# Designing a nanobody against the pseudopilin GspG

The starting design is a nanobody that sits against its target mainly through its third binding loop, CDR3. The target is GspG, the major pseudopilin of the type II secretion system in Gammaproteobacteria. Every structure and outcome here reflects a prediction model's view of the interface, and none comes from a laboratory measurement.

Target sequence: LASLVVPNLLGSKEKADRQKAISDIVALENALDMYRLDNGRYPTTEQGLEALIQQPANMADSRNYRTGGYIKRLPKDPWGNDYQYLSPGE

Starting nanobody: QVQLQESGGGLEQAGDSLRLSCAASGLTVSDYAMGWFRQAPGKEREFVAYIGPGDGSTYYTNSVKGRFTISRDNAKNTVYLQMNSLKPEDTAVYYCARDRRPSRGIIHPADTYWGQGTQVTVSS

Predicted starting complex, target first:
Amino acid sequence: LASLVVPNLLGSKEKADRQKAISDIVALENALDMYRLDNGRYPTTEQGLEALIQQPANMADSRNYRTGGYIKRLPKDPWGNDYQYLSPGE
Amino acid sequence: QVQLQESGGGLEQAGDSLRLSCAASGLTVSDYAMGWFRQAPGKEREFVAYIGPGDGSTYYTNSVKGRFTISRDNAKNTVYLQMNSLKPEDTAVYYCARDRRPSRGIIHPADTYWGQGTQVTVSS
């Protein structure tokens, strides 16, 4: 069983880590929605989540990009990894 | 009930090819972002490949680019992972995965539905 539930004795840290990851994902999704509202589309896969903190160099119309970006910083998950992003498109 | 059933795992030699399948029930695979994750012994699950909804963009982790191809057969409601040029480092349990909800493109094990997994072992 690859994703074993850790016994209850140690479960509070792992539950907290998972909750932090879910909170990060929700924050990123909210930022992505705000990006789309301003710019008419989600960032491309190549632009990535970096588009949420600084304006991509190859934007067709840069005037709608929000000064200061859409999220304060890109979080890492509780295990130190970047969150993975694949653009939903337009 | 939503179910994802992986199959096609096995024991291979380095350089061989293997095709994994993920049959879905209770959902239409083209409506969701679908992907493959893997977990090697003692390691966290890691992202391998992703196919977006509809006509779906694909994306791969760097270590499998050019060797693995994700695809989808909508008529069979099945997602595939074609694994070519296998290396011992590819040894892992491979999980088919789906976003919890229609996606904004974030893929992460913490917020994903999983299949049961299929073992792939690559010997040198």

Residues are numbered sequentially along each chain, with no antibody numbering scheme. In CDR3, Ile106 rests on a hydrophobic patch formed by the target's Ile25, Leu28, Leu32 and Leu49. On either side, Gly105 and Ile107 make backbone hydrogen bonds with target Leu86 and Gln84. The binder's Arg101 and Arg104 form salt bridges with target Glu29 and Asp33 respectively, and its His108 hydrogen-bonds to target Asp77. Outside this loop, binder Tyr50 and Ser57 lie against target Leu86, while framework Phe47 meets target Gln84.

1. Q: What happens with aspartate in place of Gly52, in the binder's CDR2? A: The design is less likely to bind, by the model, so the starting design remains the current lead. Gly52 only grazes target Leu86, and with aspartate the model cannot place the binder reliably. A charged side chain may be hard to accommodate so near a hydrophobic residue.

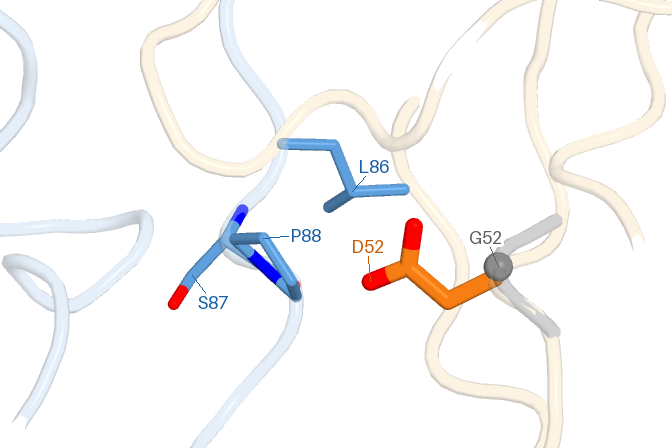
Aspartate (orange) in place of Gly52 (gray), with the variant laid onto the earlier pose and target Leu86, Ser87 and Pro88 in blue. Each close-up shows one of several predicted models, with close polar atoms joined by dashes; the text follows the consensus of the predictions, so the two can differ.

2. Q: How does glutamate in place of Arg104, in CDR3, fare? A: The model rates it less likely to bind, and the change is dropped. Arginine lies against target Glu29, Asp33 and Tyr42 and pairs its positive charge with Asp33. Glutamate yields no dependable pose, plausibly because it brings a negative charge to an already acidic surface.

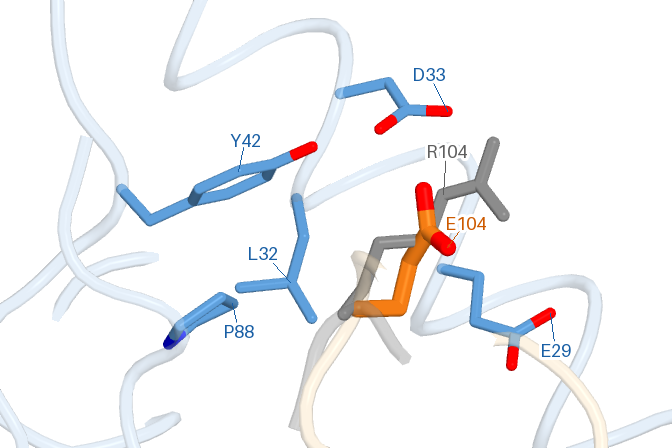
Glutamate in place of Arg104, with target Glu29, Leu32, Asp33, Tyr42 and Pro88.

3. Q: What about leucine in place of Tyr59, in CDR2? A: Binding becomes more likely, by the model, and this variant is now the current lead. Tyrosine only brushes target Thr45, Gln84 and Leu86, whereas leucine settles against Leu86. The smaller aliphatic side chain probably makes a better hydrophobic fit there.

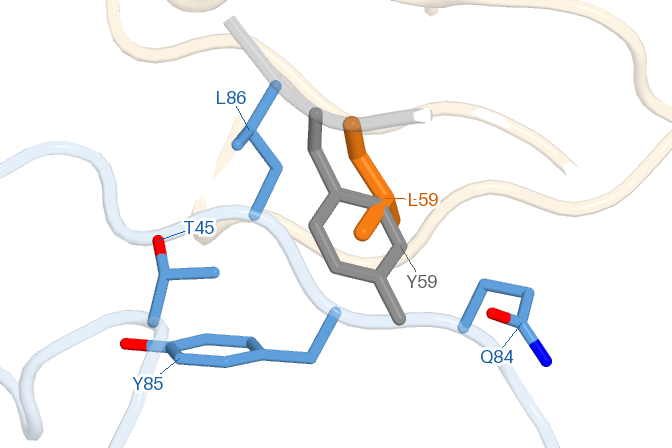
Leucine in place of Tyr59, with target Thr45, Gln84, Tyr85 and Leu86.

4. Q: What does asparagine in place of Asp99, in CDR3, do? A: It makes the design more likely to bind in the model's view, and it is carried forward. Neither residue holds a contact with the target, so contacts do not explain the gain. Removing a charge while keeping nearly the same shape may affect the loop indirectly.

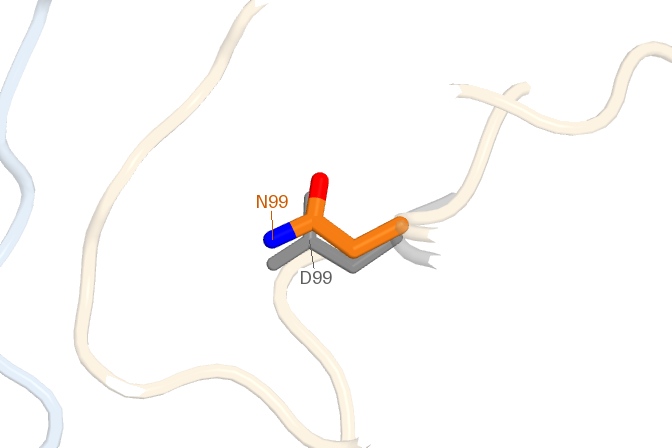
Asparagine in place of Asp99, with no target residue close enough to draw.

5. Q: How does the model judge valine in place of Ile51, in CDR2? A: It finds binding about as likely as before, and the current lead keeps isoleucine. Both side chains merely skim target Leu86, so trimming one carbon appears to alter little at the interface.

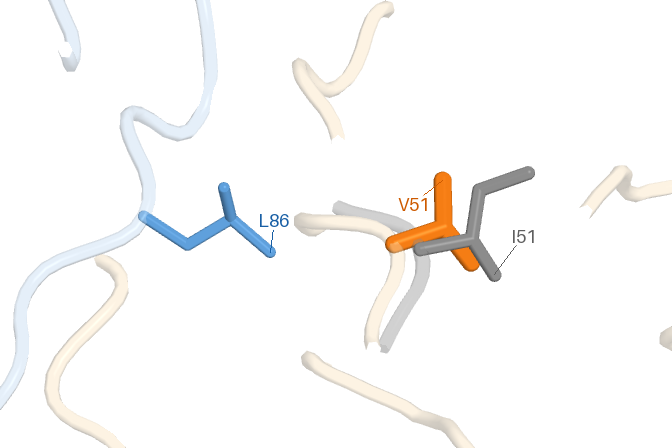
Valine in place of Ile51, with target Leu86.

6. Q: What follows from threonine in place of Asp111, in CDR3? A: By the model, this design is more likely to bind, and it becomes the current lead. Aspartate rests on target Ile25 but holds its negative charge near target Glu29. Neutral threonine keeps the Ile25 contact and presumably relieves the repulsion. Elsewhere, binder Arg100 no longer sits near the like-charged target Arg18, which may also help. The gain comes even though binder Arg101 loses its salt bridge to Glu29 and binder His108 its packing on target Trp79.

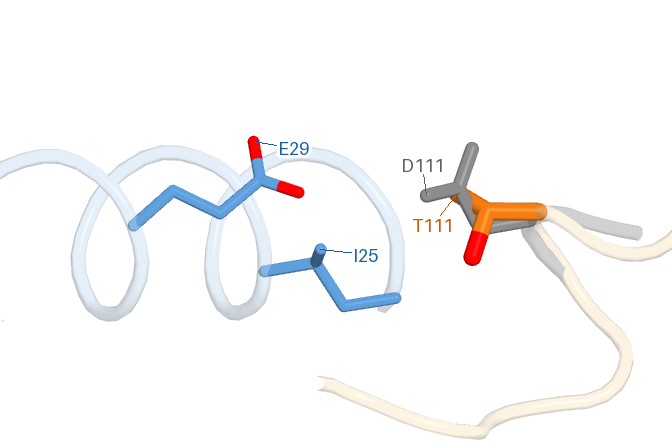
Threonine in place of Asp111, with target Ile25 and Glu29.

7. Q: What is the effect of glycine in place of Ser103, in CDR3? A: The model finds binding far less likely, so serine stays. Serine has no lasting target contact, while glycine lightly touches target Tyr42 and Pro88. Binder Pro53 and Ser57 gain contacts with target Pro88 and Thr45 respectively, but binder Arg104 stops packing against target Asp33. Extra flexibility in the loop is one possible cause.

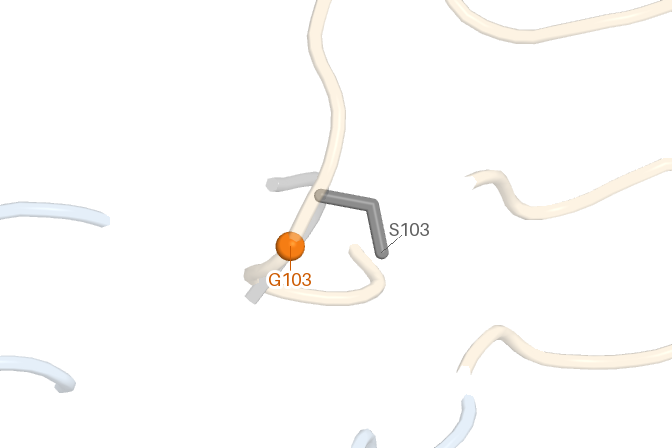
Glycine in place of Ser103, with no target residue near enough to show.

8. Q: What about glutamine in place of Arg100, also in CDR3? A: This variant is far less likely to bind, by the model, and is set aside. Arg100 has no steady partner on the target in the current lead, and glutamine finds none either. The contacts leave the drop unexplained.

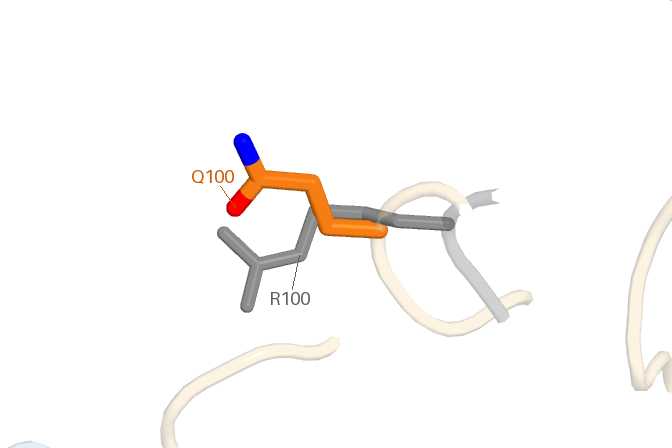
Glutamine in place of Arg100, with no target residue within drawing range.

9. Q: How does asparagine in place of Gly54, in CDR2, turn out? A: The predicted chance of binding is essentially unchanged, and the change is not kept. Glycine makes no regular target contact and asparagine only just reaches target Pro88, apparently too lightly to matter.

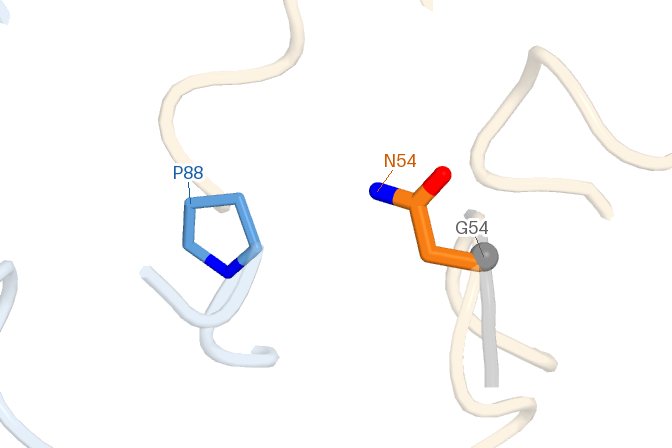
Asparagine in place of Gly54, with target Pro88.

10. Q: What happens with isoleucine in place of Ala33, in CDR1? A: Binding is far less likely according to the model, and alanine is retained. Neither residue engages the target steadily. However, binder Leu59 loses its packing on target Leu86, while framework Phe37, Glu44 and Arg45 pick up contacts with target Val5 or Val6. The bulkier side chain may disturb how the binder presents its loops.

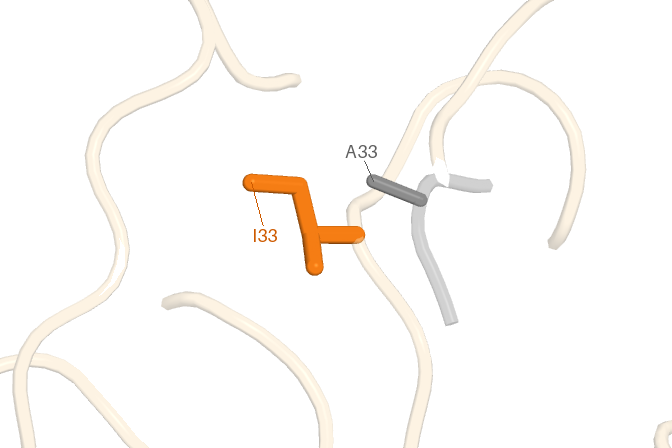
Isoleucine in place of Ala33, with no target residue close enough to draw.

11. Q: What does phenylalanine in place of His108, in CDR3, do? A: It leaves the design far less likely to bind, by the model, and the current lead stands. Histidine nestles against target Ile25, Asp77 and Tyr83 and hydrogen-bonds to Asp77. With phenylalanine, no convincing pose emerges. Its ring cannot make that hydrogen bond, which suggests that the site needs a polar group as well as a flat shape.

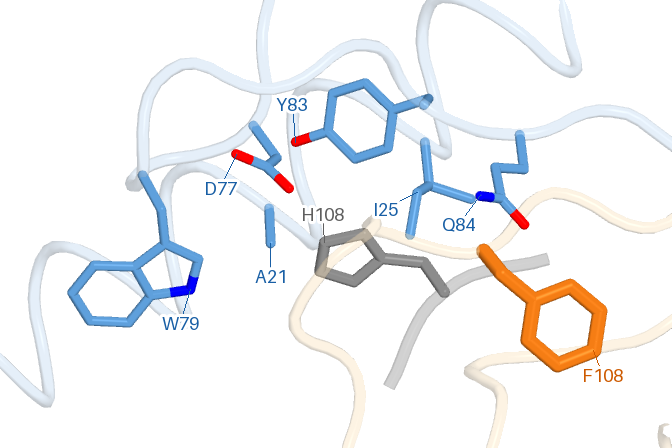
Phenylalanine in place of His108, with target Ala21, Ile25, Asp77, Trp79, Tyr83 and Gln84.

12. Q: How does threonine in place of Ser103 fare? A: The model considers it far less likely to bind, and it is dropped. Where serine has no steady contact, threonine grazes target Tyr42 and Pro88. Such light touches do not account for the result, though a branched side chain could alter the loop's preferred shape.

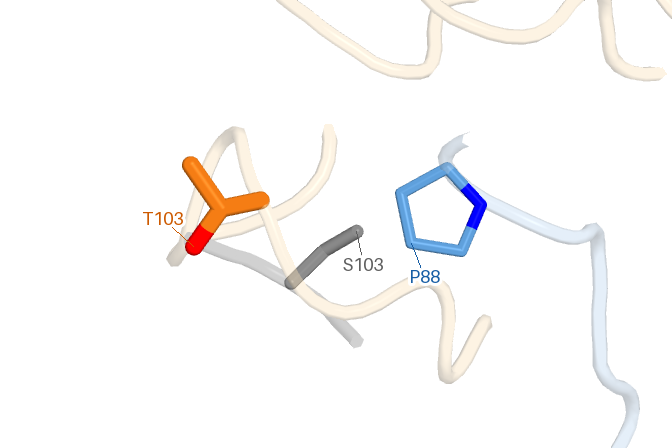
Threonine in place of Ser103, with target Pro88 and the old binder laid onto the new pose.

13. Q: What comes of tryptophan in place of Arg104? A: Predicted binding becomes far less likely, so arginine stays. Tryptophan still lies against target Glu29 but gives up target Tyr42 and Asp33, salt bridge included. A new contact between binder Ile106 and target Tyr85 does not compensate. Together with the glutamate trial, this suggests that the acidic patch prefers a long, positive side chain.

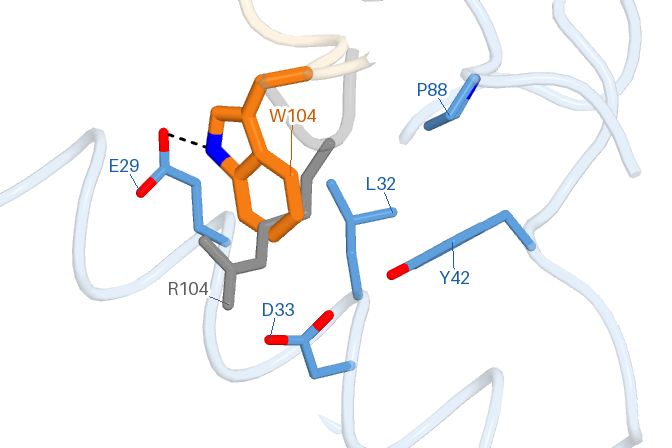
Tryptophan in place of Arg104, with target Glu29, Leu32, Asp33, Tyr42 and Pro88.

14. Q: What about asparagine in place of Ser103? A: By the model, the design is less likely to bind, and the change is discarded. Unlike serine, asparagine brushes target Tyr42 and Pro88, and the binder shifts on the target. Binder Pro53 now meets Pro88 and binder Arg101 regains its salt bridge with target Glu29, so added contacts alone do not ensure a better prediction.

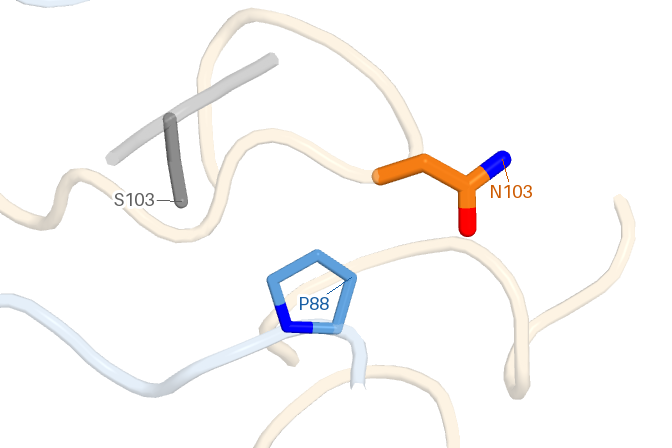
Asparagine in place of Ser103, with target Pro88 and the old binder overlaid on the new pose.

15. Q: What happens with tyrosine in place of Leu59, restoring the original CDR2 residue? A: The model rates binding far less likely, and leucine is kept. Leucine rests on target Leu86, whereas tyrosine now lies against both Leu86 and Thr45. Binder Tyr50 and His108 also regain packing on target Leu86 and Trp79 respectively. These contacts do not explain the loss, but the preference for leucine agrees with trial 3.

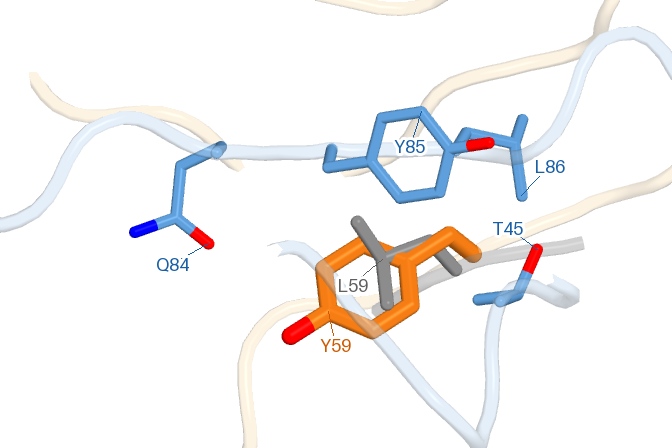
Tyrosine in place of Leu59, with target Thr45, Gln84, Tyr85 and Leu86.

16. Q: What is the effect of glycine in place of Ser57, in CDR2? A: The variant is about as likely to bind as the current lead, by the model, and does not replace it. Serine at this stage only skims target Leu86 and Ser87, and glycine still skims Leu86. The hydroxyl seems to contribute little.

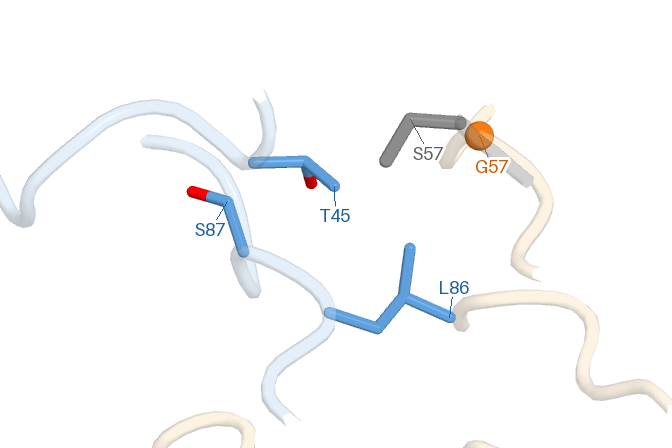
Glycine in place of Ser57, with target Thr45, Leu86 and Ser87.

17. Q: How does lysine in place of Ser103 turn out? A: The model sees little difference in the likelihood of binding, and serine remains. Lysine adds glancing contacts with target Tyr42 and Pro88, and binder Ile107 gains packing on target Gln84. Meanwhile, binder Leu59 stops packing on target Leu86, as does binder Arg104 on target Asp33 and Tyr42. Since lysine is tolerated, neither size nor looser Arg104 packing alone explains the other results at position 103.

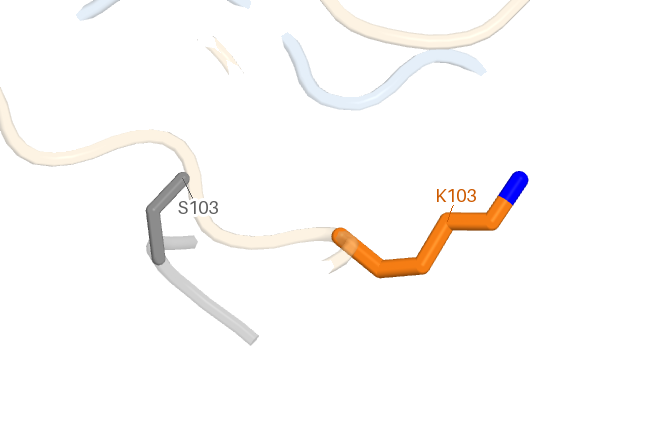
Lysine in place of Ser103, with the old binder laid onto the new pose and no target residue close enough to draw.

The best design overall carries leucine in place of Tyr59, asparagine in place of Asp99 and threonine in place of Asp111. By the model, it is far more likely to bind than the starting design, and its interface is predicted with confidence.

Final nanobody: QVQLQESGGGLEQAGDSLRLSCAASGLTVSDYAMGWFRQAPGKEREFVAYIGPGDGSTLYTNSVKGRFTISRDNAKNTVYLQMNSLKPEDTAVYYCARNRRPSRGIIHPATTYWGQGTQVTVSS

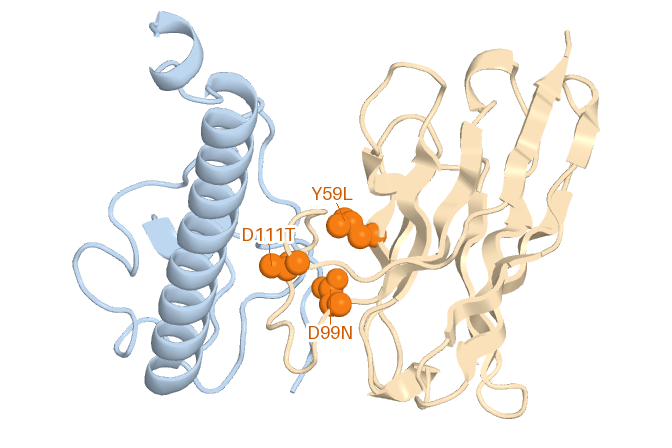
The whole final complex, with the target pale blue, the binder pale orange and the side chains that differ from the start as orange spheres.

The predictions favor a binder whose CDR3 carries the interface through positions 104 to 108. Position 104 suits a positive arginine facing target Glu29 and Asp33, and position 108 suits histidine, whose polar ring hydrogen-bonds to target Asp77. Between them, hydrophobic Ile106 covers target Ile25, Leu28, Leu32 and Leu49, while Gly105 and Ile107 pair with the target's backbone at Leu86 and Gln84. No trial changes these three residues or framework Phe47, which lies on Gln84, so their roles rest on the modelled structure alone.

Around that core, the model prefers leucine to tyrosine at binder position 59, against target Leu86. It also favors neutral threonine at 111, on target Ile25 and near Glu29, and asparagine at 99. It disfavors acidic side chains at binder positions 52, 99, 104 and 111, tryptophan at 104 and phenylalanine at 108. Residues with no steady target contact also deserve care: the predictions favor keeping the binder's Ala33, Arg100 and Ser103, with lysine the only tested alternative tolerated at 103.